Scientist: The target is a bacterial aminopyrimidine aminohydrolase: MSYGKVFQLLKKTFINEWELYVNHDFIRKLSDSSLDEKHFLNYLIQDYLFLIQFSKAWSLAIVKADNLDEMKLCADTVNGLINFEMDLHVNLCHSYGISKKHLENAVEENKNIAYTRYVLESGYSGDFIDLITSLIPCVLGYGEIGKNLQNYKPSNIMYQKWIETYSGTEYQKLSKEVGELFDNSVKLRLGENFINTYKWGKIENKFKTAILLEIDFWGMALK

The starting minibinder is: DDEEEAEFAEAMETKRSLEARAERLLASGDGDDPDVQAELAEVLFELAQLTYSLWYVARDRGDPALARELYAAWRRAKRLRDPLLER

The predicted pose of the binder on its target:
Amino acid sequence: MSYGKVFQLLKKTFINEWELYVNHDFIRKLSDSSLDEKHFLNYLIQDYLFLIQFSKAWSLAIVKADNLDEMKLCADTVNGLINFEMDLHVNLCHSYGISKKHLENAVEENKNIAYTRYVLESGYSGDFIDLITSLIPCVLGYGEIGKNLQNYKPSNIMYQKWIETYSGTEYQKLSKEVGELFDNSVKLRLGENFINTYKWGKIENKFKTAILLEIDFWGMALK
Amino acid sequence: DDEEEAEFAEAMETKRSLEARAERLLASGDGDDPDVQAELAEVLFELAQLTYSLWYVARDRGDPALARELYAAWRRAKRLRDPLLER
């Protein structure tokens, strides 16, 4: 499974936290339809609000980018978030009787604020690599979850639609491209010996922190 | 490659099938029926999602006329669906 060399190195370093994220009880219960729909709905509402901020963070990545290739992939990611992934959440919420207007007026929970504001702050106070590192666990984690669940057929049709979105060709293609962006941007700025740079310790800390925030986000949905 | 081309062609056929379903629902004369509205919203969602994915792939294929056509189709599906989500 390849989303790039830099990602695989970071995942290996934090494998215990990574497994708690991508194999969280929320995900296991979703995969076999044992997840209570109230928790899935809470997740959908909070993730819609998360994706608004995440789209802003990927837009900030365009501003922080150093070349057109980086800008193009960041722009493609913003487009996919706004026009594809958020649309899934709107549609699934509508199936539960929650209007788009209700979603737009929903209130962020504390764990959601903590995650999105950590990511945005990484971009405001840091450089492109600081920001991209904080964005990676969401994109590539959902890519891994989707791929791991691609053969699961939960009886709940809403859970099946969720799985199909993240296991789908378009999300997997985006995940591979984002992993390649990460590799190329680290190489451009830190060189081939990036592990031995001062910056590498900061990258490790940001990657780990974003994983922990993902775990908290899943836990929030289960409350 | 040949598998990717077959998948793309199959998805284009599915797009045409979804378009036909949406057209039948729009033409039915039952536009105020909540069940018809719900089915139409779901068909248009599937159509919009699929058409977006096809557009994204078509950009890489170097076929700008097809990409423009798919983008326009995606925009139409969204315009028809979005008002239904406000109910």
């Amino acid at each position: 499974m390849s989303y790039g060399k830099v990602f695989q190195l970071l995942k290996k370093t934090f494998i215990n936290e990574w497994e708690l994220y991508v194999n969280h009880d929320f995900i296991r219960k979703l995969s076999d339809s044992s997840l209570d729909e109230k928790h899935f709905l809470n997740y959908l509402i909070q993730d819609y609000l998360f994706l608004i901020q995440f789209s802003k963070a990927w837009s900030l990545a365009i501003v922080k980018a150093d070349n057109l290739d980086e800008m193009k992939l960041c722009a493609d990611t913003v487009n996919g978030l706004i026009n594809f992934e958020m649309d899934l959440h709107v549609n699934l919420c509508h199936s539960y009787g929650i209007s788009k207007k209700h979603l737009e007026n929903a209130v962020e929970e504390n764990k959601n604020i903590a995650y999105t504001r950590y990511v945005l702050e990484s971009g405001y106070s840091g450089d492109f690599i600081d920001l991209i590192t904080s964005l990676i666990p969401c994109v590539l984690g959902y890519g891994e979850i989707g791929k791991n669940l691609q053969n699961y057929k939960p009886s709940n049709i809403m859970y099946q639609k969720w799985i199909e979105t993240y296991s789908g060709t378009e999300y997997q293609k985006l995940s591979k491209e984002v992993g390649e962006l990460f590799d190329n941007s680290v190489k451009l700025r830190l060189g081939e010996n990036f592990i031995n740079t001062y910056k590498w310790g900061k990258i490790e800390n940001k990657f780990k922190t974003a994983i922990l925030l993902e775990i908290d986000f899943w836990g929030m949905a289960l409350k | 490659d040949d598998e990717e081309e077959a998948e793309f062609a199959e998805a284009m056929e599915t797009k045409r099938s979804l378009e036909a379903r949406a057209e039948r629902l729009l033409a039915s004369g039952d536009g105020d029926d909540p069940d018809v509205q719900a089915e139409l919203a779901e068909v248009l969602f599937e159509l919009a999602q699929l058409t977006y994915s096809l557009w994204y792939v078509a950009r890489d294929r170097g076929d700008p006329a097809l990409a423009r056509e798919l983008y326009a189709a995606w925009r139409r599906a969204k315009r028809l669906r979005d008002p239904l989500l406000e109910r």

All structures and changes in binding here are computed predictions, not laboratory measurements.

Would editing the binder's Glu42 to Ala, Tyr52 to Phe, Tyr56 to Asn and Arg87 to Lys compromise its hold?

Colleague: Yes, the predicted hold weakens, with no reliable pose. In the starting design, Glu42 pairs with target Lys161, Tyr52 hydrogen-bonds to target Asn79 and the Gly80 backbone, and Tyr56 to target Glu177. Removing those polar groups may be costly, but no edit can be singled out.

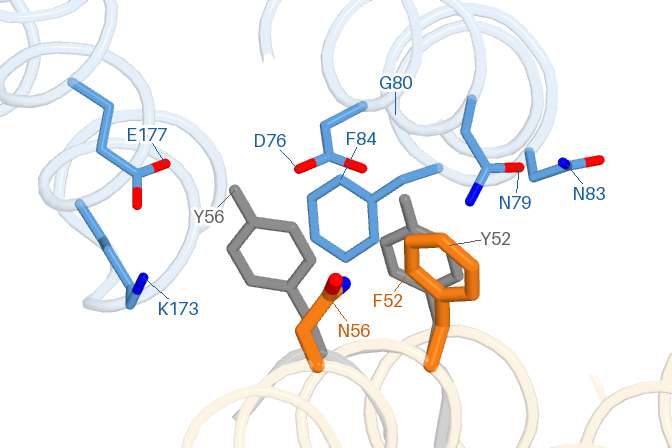
Tyr52 to Phe and Tyr56 to Asn, overlaid on the earlier pose near target Asn79, Gly80 and Glu177, with old side chains gray, new ones orange and target residues blue. Here and below, any dashes link polar atoms that lie close in one sampled model; a bond that most other predictions lack is treated as absent in the text.

Scientist: Do Ser53 to Leu and Glu86 to Phe make a stronger binder?

Colleague: No, it is predicted to be weaker, and its placement is uncertain. Ser53 sits against target Glu170, where leucine might be too bulky, though replacing Glu86, which grazes target Lys100, could also matter.

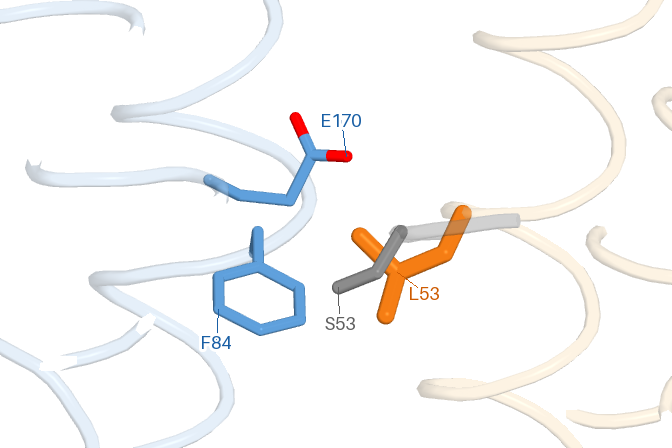
Ser53 to Leu, with target Phe84 and Glu170.

Scientist: Evaluate Ser53 to Thr alone.

Colleague: It probably matches the incumbent, still the starting design, and isn't kept. Threonine retains the hydroxyl and adds a methyl, trading contact with target Glu170 for a faint touch on target Phe84.

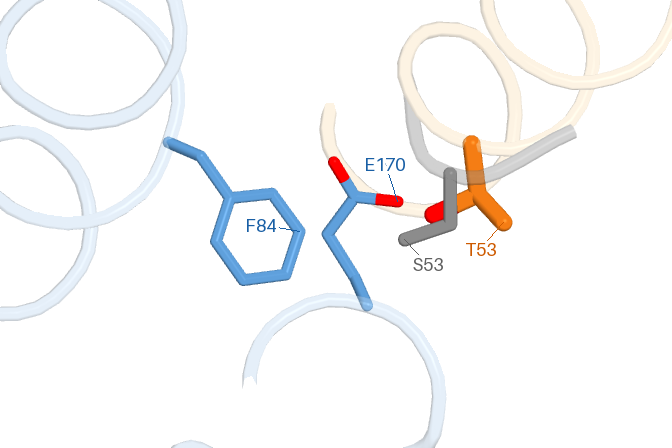
Ser53 to Thr, with target Phe84 and Glu170.

Scientist: Is affinity lost or gained with Asp2 to Glu, Ala41 to Arg, Ser53 to Thr and Tyr56 to Arg?

Colleague: A large gain is predicted, making this the incumbent. Tyr56 lay against target Asp76 and Lys173; Arg56 forms salt bridges with the target's Asp76, Glu170 and Glu177, an acidic cluster that suits a positive charge despite nearby Lys173. Ala41 only skimmed target Asn91, whereas Arg41 packs and hydrogen-bonds with target His94. Thr53 meets target Thr169 and Glu170, and Glu2 makes no lasting contact. The arginines are plausible contributors, but neither is isolated.

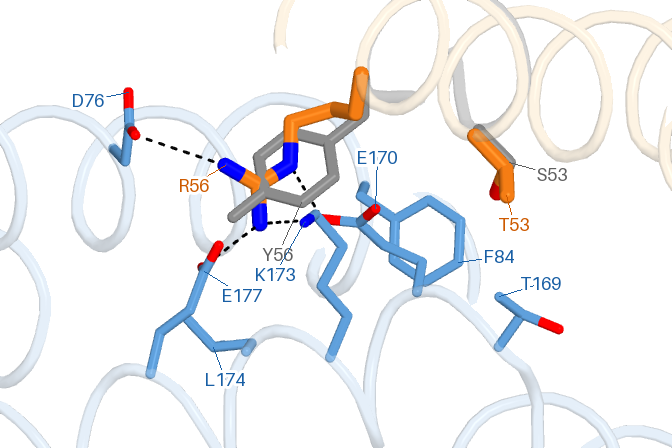
Tyr56 to Arg and Ser53 to Thr, with target Asp76, Thr169, Glu170 and Glu177.

Scientist: Will Phe45 to Leu engage the target more strongly?

Colleague: No, far less strongly, the model suggests, and no dependable pose emerges. Phe45, on the binder's second helix, rests against target Asp87, Leu88 and Asn91. Leucine is hydrophobic too, but may not cover that surface as a flat ring does.

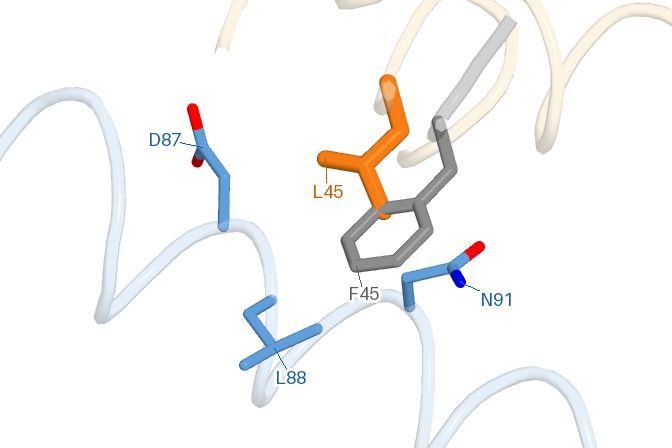
Phe45 to Leu, with target Asp87, Leu88 and Asn91.

Scientist: Would Gln49 to Met loosen the hold?

Colleague: Yes, likely by a lot, leaving the docking uncertain. Gln49 lies against target Phe84. Methionine looks reasonable beside an aromatic ring, so the contacts don't explain this.

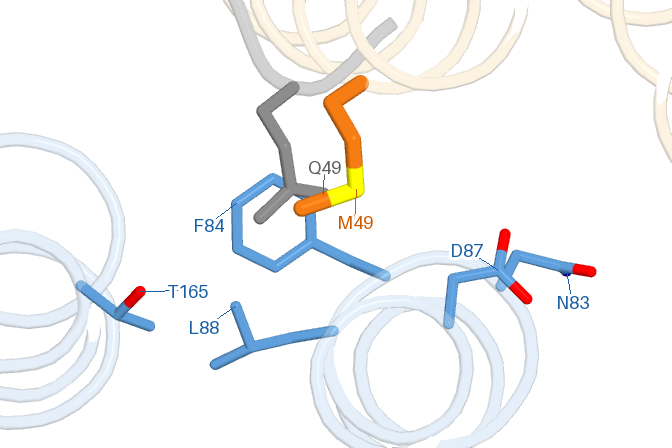
Gln49 to Met, with target Phe84 and its neighbours.

Scientist: Is the Tyr52 to Trp variant stronger than the incumbent?

Colleague: No, weaker in the prediction. Tryptophan still packs against target Asn79 and Phe84, but loses tyrosine's hydrogen bonds to Asn79 and the Gly80 backbone. The binder's Arg56 also loses its bridge to target Asp76. A ring alone seems insufficient here.

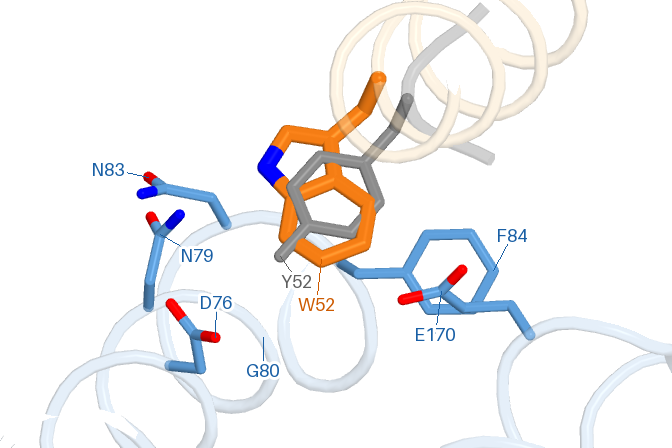
Tyr52 to Trp, with target Asn79, Gly80 and Phe84.

Scientist: How does Phe45 to Gly compare?

Colleague: It probably falls far below the incumbent, with no trustworthy pose. Glycine leaves nothing to cover target Asp87, Leu88 and Asn91, and may also destabilize the helix.

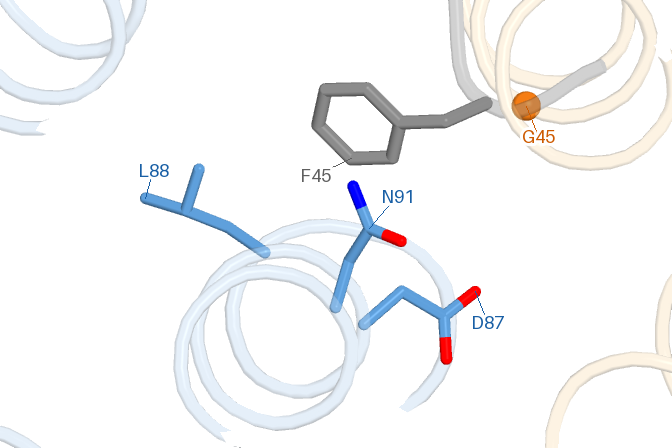
Phe45 to Gly, with target Asp87, Leu88 and Asn91.

Scientist: Do Phe45 to Trp, Arg59 to Val, Asp60 to Glu and Trp74 to Phe lose or gain affinity?

Colleague: They lose predicted affinity. Trp45 keeps phenylalanine's partners, Glu60 still pairs with target Lys173, and Phe74 still meets target Asn83. Val59, however, cannot replace arginine's salt bridge to target Asp76, a possible cause among the combined edits.

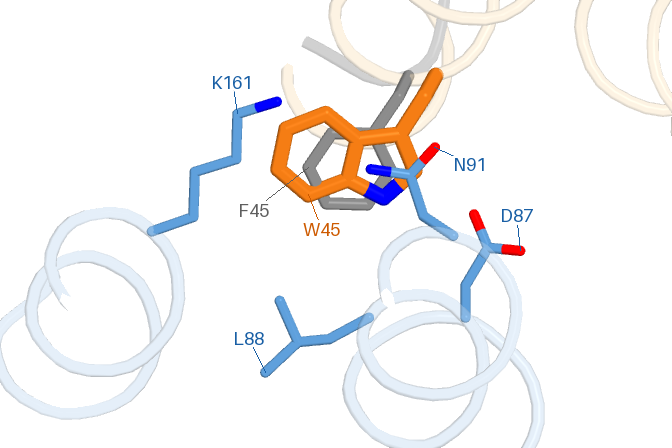
Phe45 to Trp, with target Asp87, Leu88 and Asn91.

Scientist: Will Ala48 to Ser let the binder engage more strongly?

Colleague: Yes, much more strongly by prediction, and it becomes the incumbent. Alanine has no stable target contact, and serine merely brushes target Asp87. A small hydroxyl could suit that acidic neighbour, but so slight a contact doesn't explain the gain.

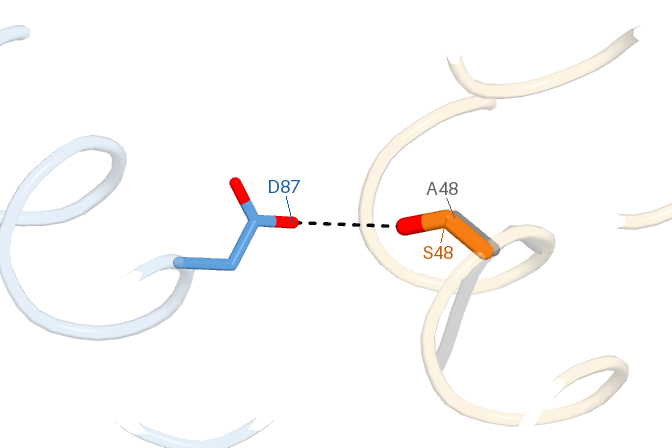
Ala48 to Ser, with target Asp87.

Scientist: Would Leu84 to Phe, on the binder's third helix, compromise the hold?

Colleague: Yes, probably severely. Leucine grazes target His94, and the variant gains a backbone hydrogen bond there. Yet the binder's Thr53 and Arg56 lose packing against target Thr169 and Lys173, respectively, so the bulkier ring may disturb the fit farther away.

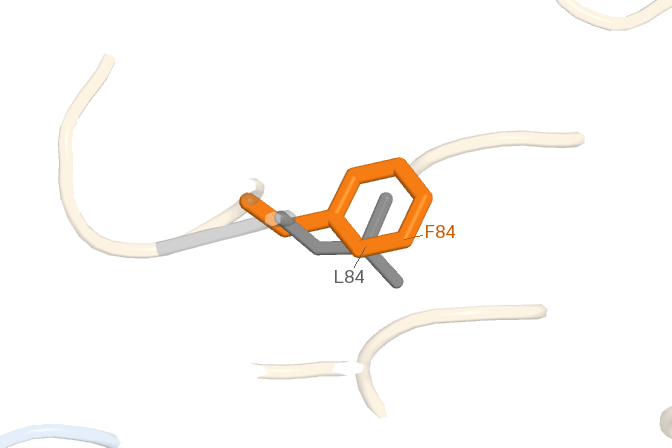
Leu84 to Phe, with no target residue close enough to draw.

Scientist: Does Arg59 to Lys give a stronger binder?

Colleague: No, one predicted to be much weaker. The charge is preserved, but the salt bridge to target Asp76 dwindles to a glancing contact. Arginine's reach and broad guanidinium group appear to matter.

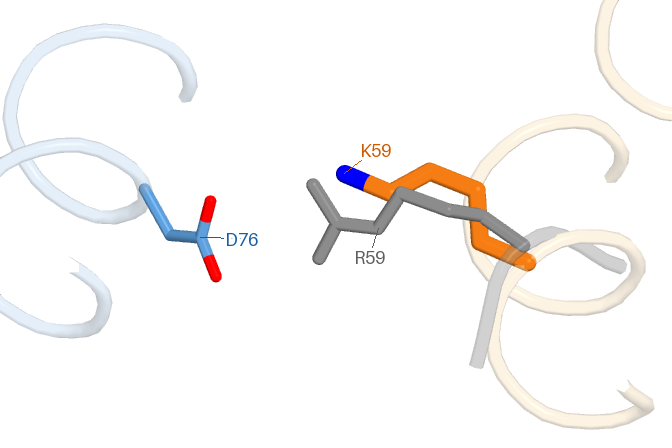
Arg59 to Lys, with target Asp76.

Scientist: Assess Arg59 to Asn against the incumbent.

Colleague: It probably does far worse, and no convincing pose is found. Short, neutral asparagine cannot form the salt bridge to target Asp76, which valine and lysine also fail to keep.

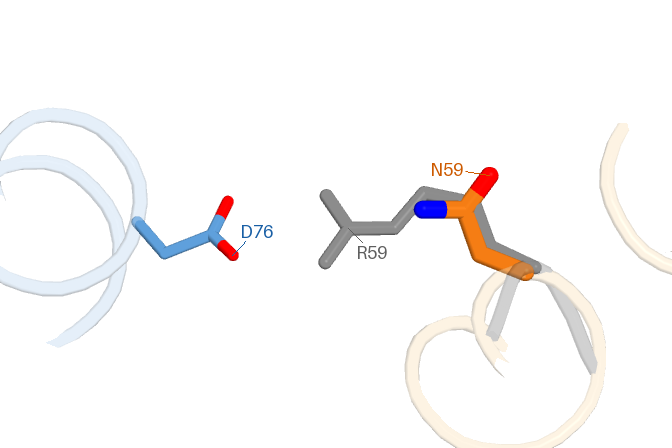
Arg59 to Asn, overlaid on the earlier pose beside target Asp76.

Scientist: Which way does affinity move with Ala11 to Gly and Tyr71 to Trp?

Colleague: Predicted affinity rises, and both edits enter the incumbent. Neither old residue has a steady target contact, nor does Gly11. The larger Trp71 just reaches target Asn79 and Asn83, perhaps extending the interface's edge, though this step can't apportion credit.

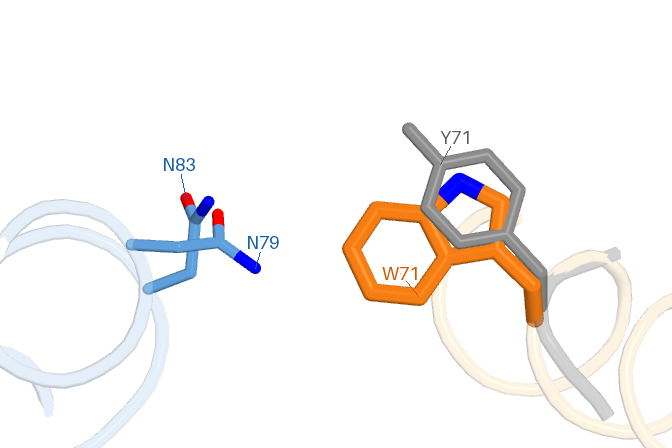
Tyr71 to Trp, with target Asn79 and Asn83.

Scientist: Will Gln49 to Leu, Trp55 to Gln, Val57 to Asp and Trp74 to Asn strengthen engagement?

Colleague: No, it is expected to be far weaker. Leu49 still meets target Phe84 and Gln55 still skims target Asn79, but Asn74 gives up tryptophan's packing on target Asn83, and Asp57 loses a light touch on target Lys173. The binder's Tyr52 also loses its bond to target Asn79, and Thr53 its packing. New contacts elsewhere apparently don't compensate.

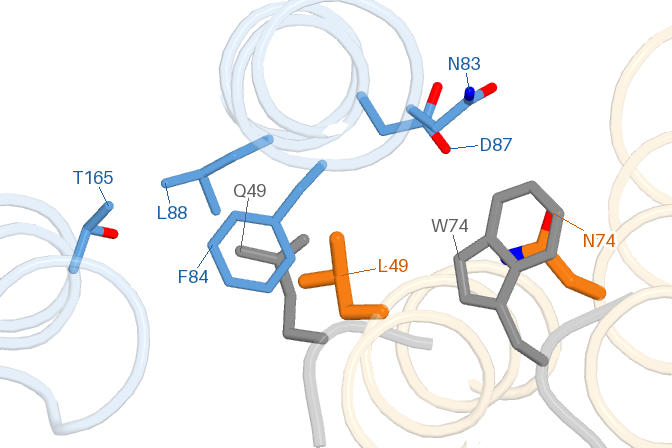
Gln49 to Leu and Trp74 to Asn, with target Asn83 and Phe84.

Scientist: Would Glu42 to Met, Tyr52 to Glu, Leu84 to Met and Leu85 to Met undermine the hold?

Colleague: Yes, likely badly, with no settled pose. Methionine cannot reproduce Glu42's polar bonds to target Asn91, Ser95 and Lys161, and Glu52 swaps a well-packed ring for negative charge near target Glu170. The leucines beside target His94 change too, so the cause is unresolved.

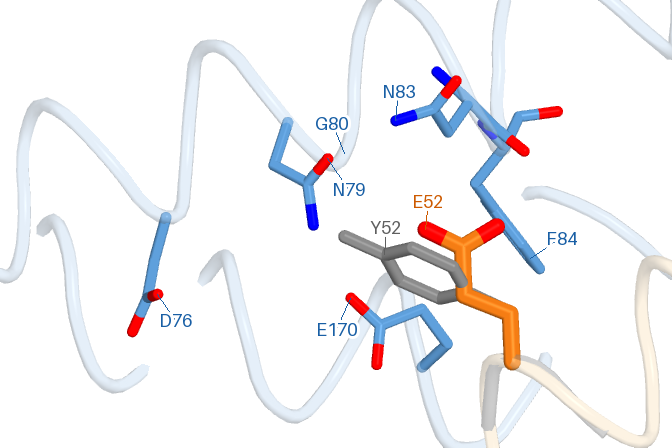
Tyr52 to Glu, overlaid on the earlier pose near target Asn79, Phe84 and Glu170.

Scientist: Is the binder stronger with Arg41 to Ser and Phe45 to Leu?

Colleague: No, far weaker as modelled, and the pose shifts. Ser41 bonds to target Asn91 instead of His94, while Leu45 keeps target Leu88 but trades Asp87 and Asn91 for Phe84. The binder's Tyr52 abandons its usual hydrogen bonds for one to target Asp76. Leu45 is harmful alone in an earlier step, so Ser41's share is unclear.

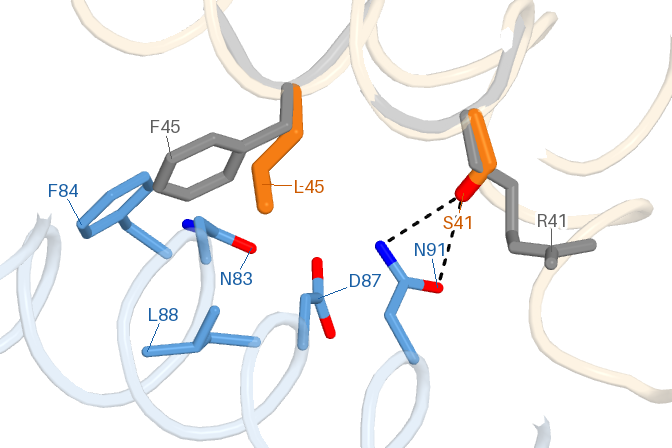
Phe45 to Leu and Arg41 to Ser, with the old binder overlaid on the new pose near target Phe84, Leu88 and Asn91.

Scientist: Which design is best overall?

Colleague: The incumbent carrying Asp2 to Glu, Ala11 to Gly, Ala41 to Arg, Ala48 to Ser, Ser53 to Thr, Tyr56 to Arg and Tyr71 to Trp. It is predicted to bind far better than the start, with a confidently modelled interface: DEEEEAEFAEGMETKRSLEARAERLLASGDGDDPDVQAELREVLFELSQLTYTLWRVARDRGDPALARELWAAWRRAKRLRDPLLER

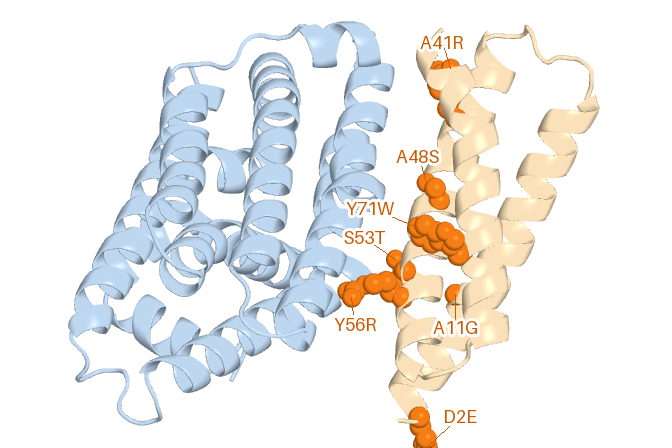
The final complex, target pale blue and binder pale orange, with side chains that differ from the start as orange spheres.

Scientist: What does this target want from a binder?

Colleague: The predictions favor an interface carried mainly by the binder's second helix. At its centre, Phe45 supplies a ring against target Asp87, Leu88 and Asn91, Gln49 meets target Phe84, and Tyr52 combines packing with hydrogen bonds to target Asn79 and Gly80. Small, polar Ser48 is favored, for unclear reasons.

At one end, they favor arginines at binder positions 56 and 59 facing the target's acidic cluster, with Asp60 opposite target Lys173. At the other, Arg41 meets target His94 and Glu42 meets target Lys161, while Trp74 on the third helix covers target Asn83. Of these, only Arg59 is tested alone.

They disfavor shrinking the binder's Phe45, replacing Tyr52 or Arg59, and putting methionine at 49 or phenylalanine at 84. Keeping the charge or hydrophobic character is not enough here; shape and reach appear to matter too.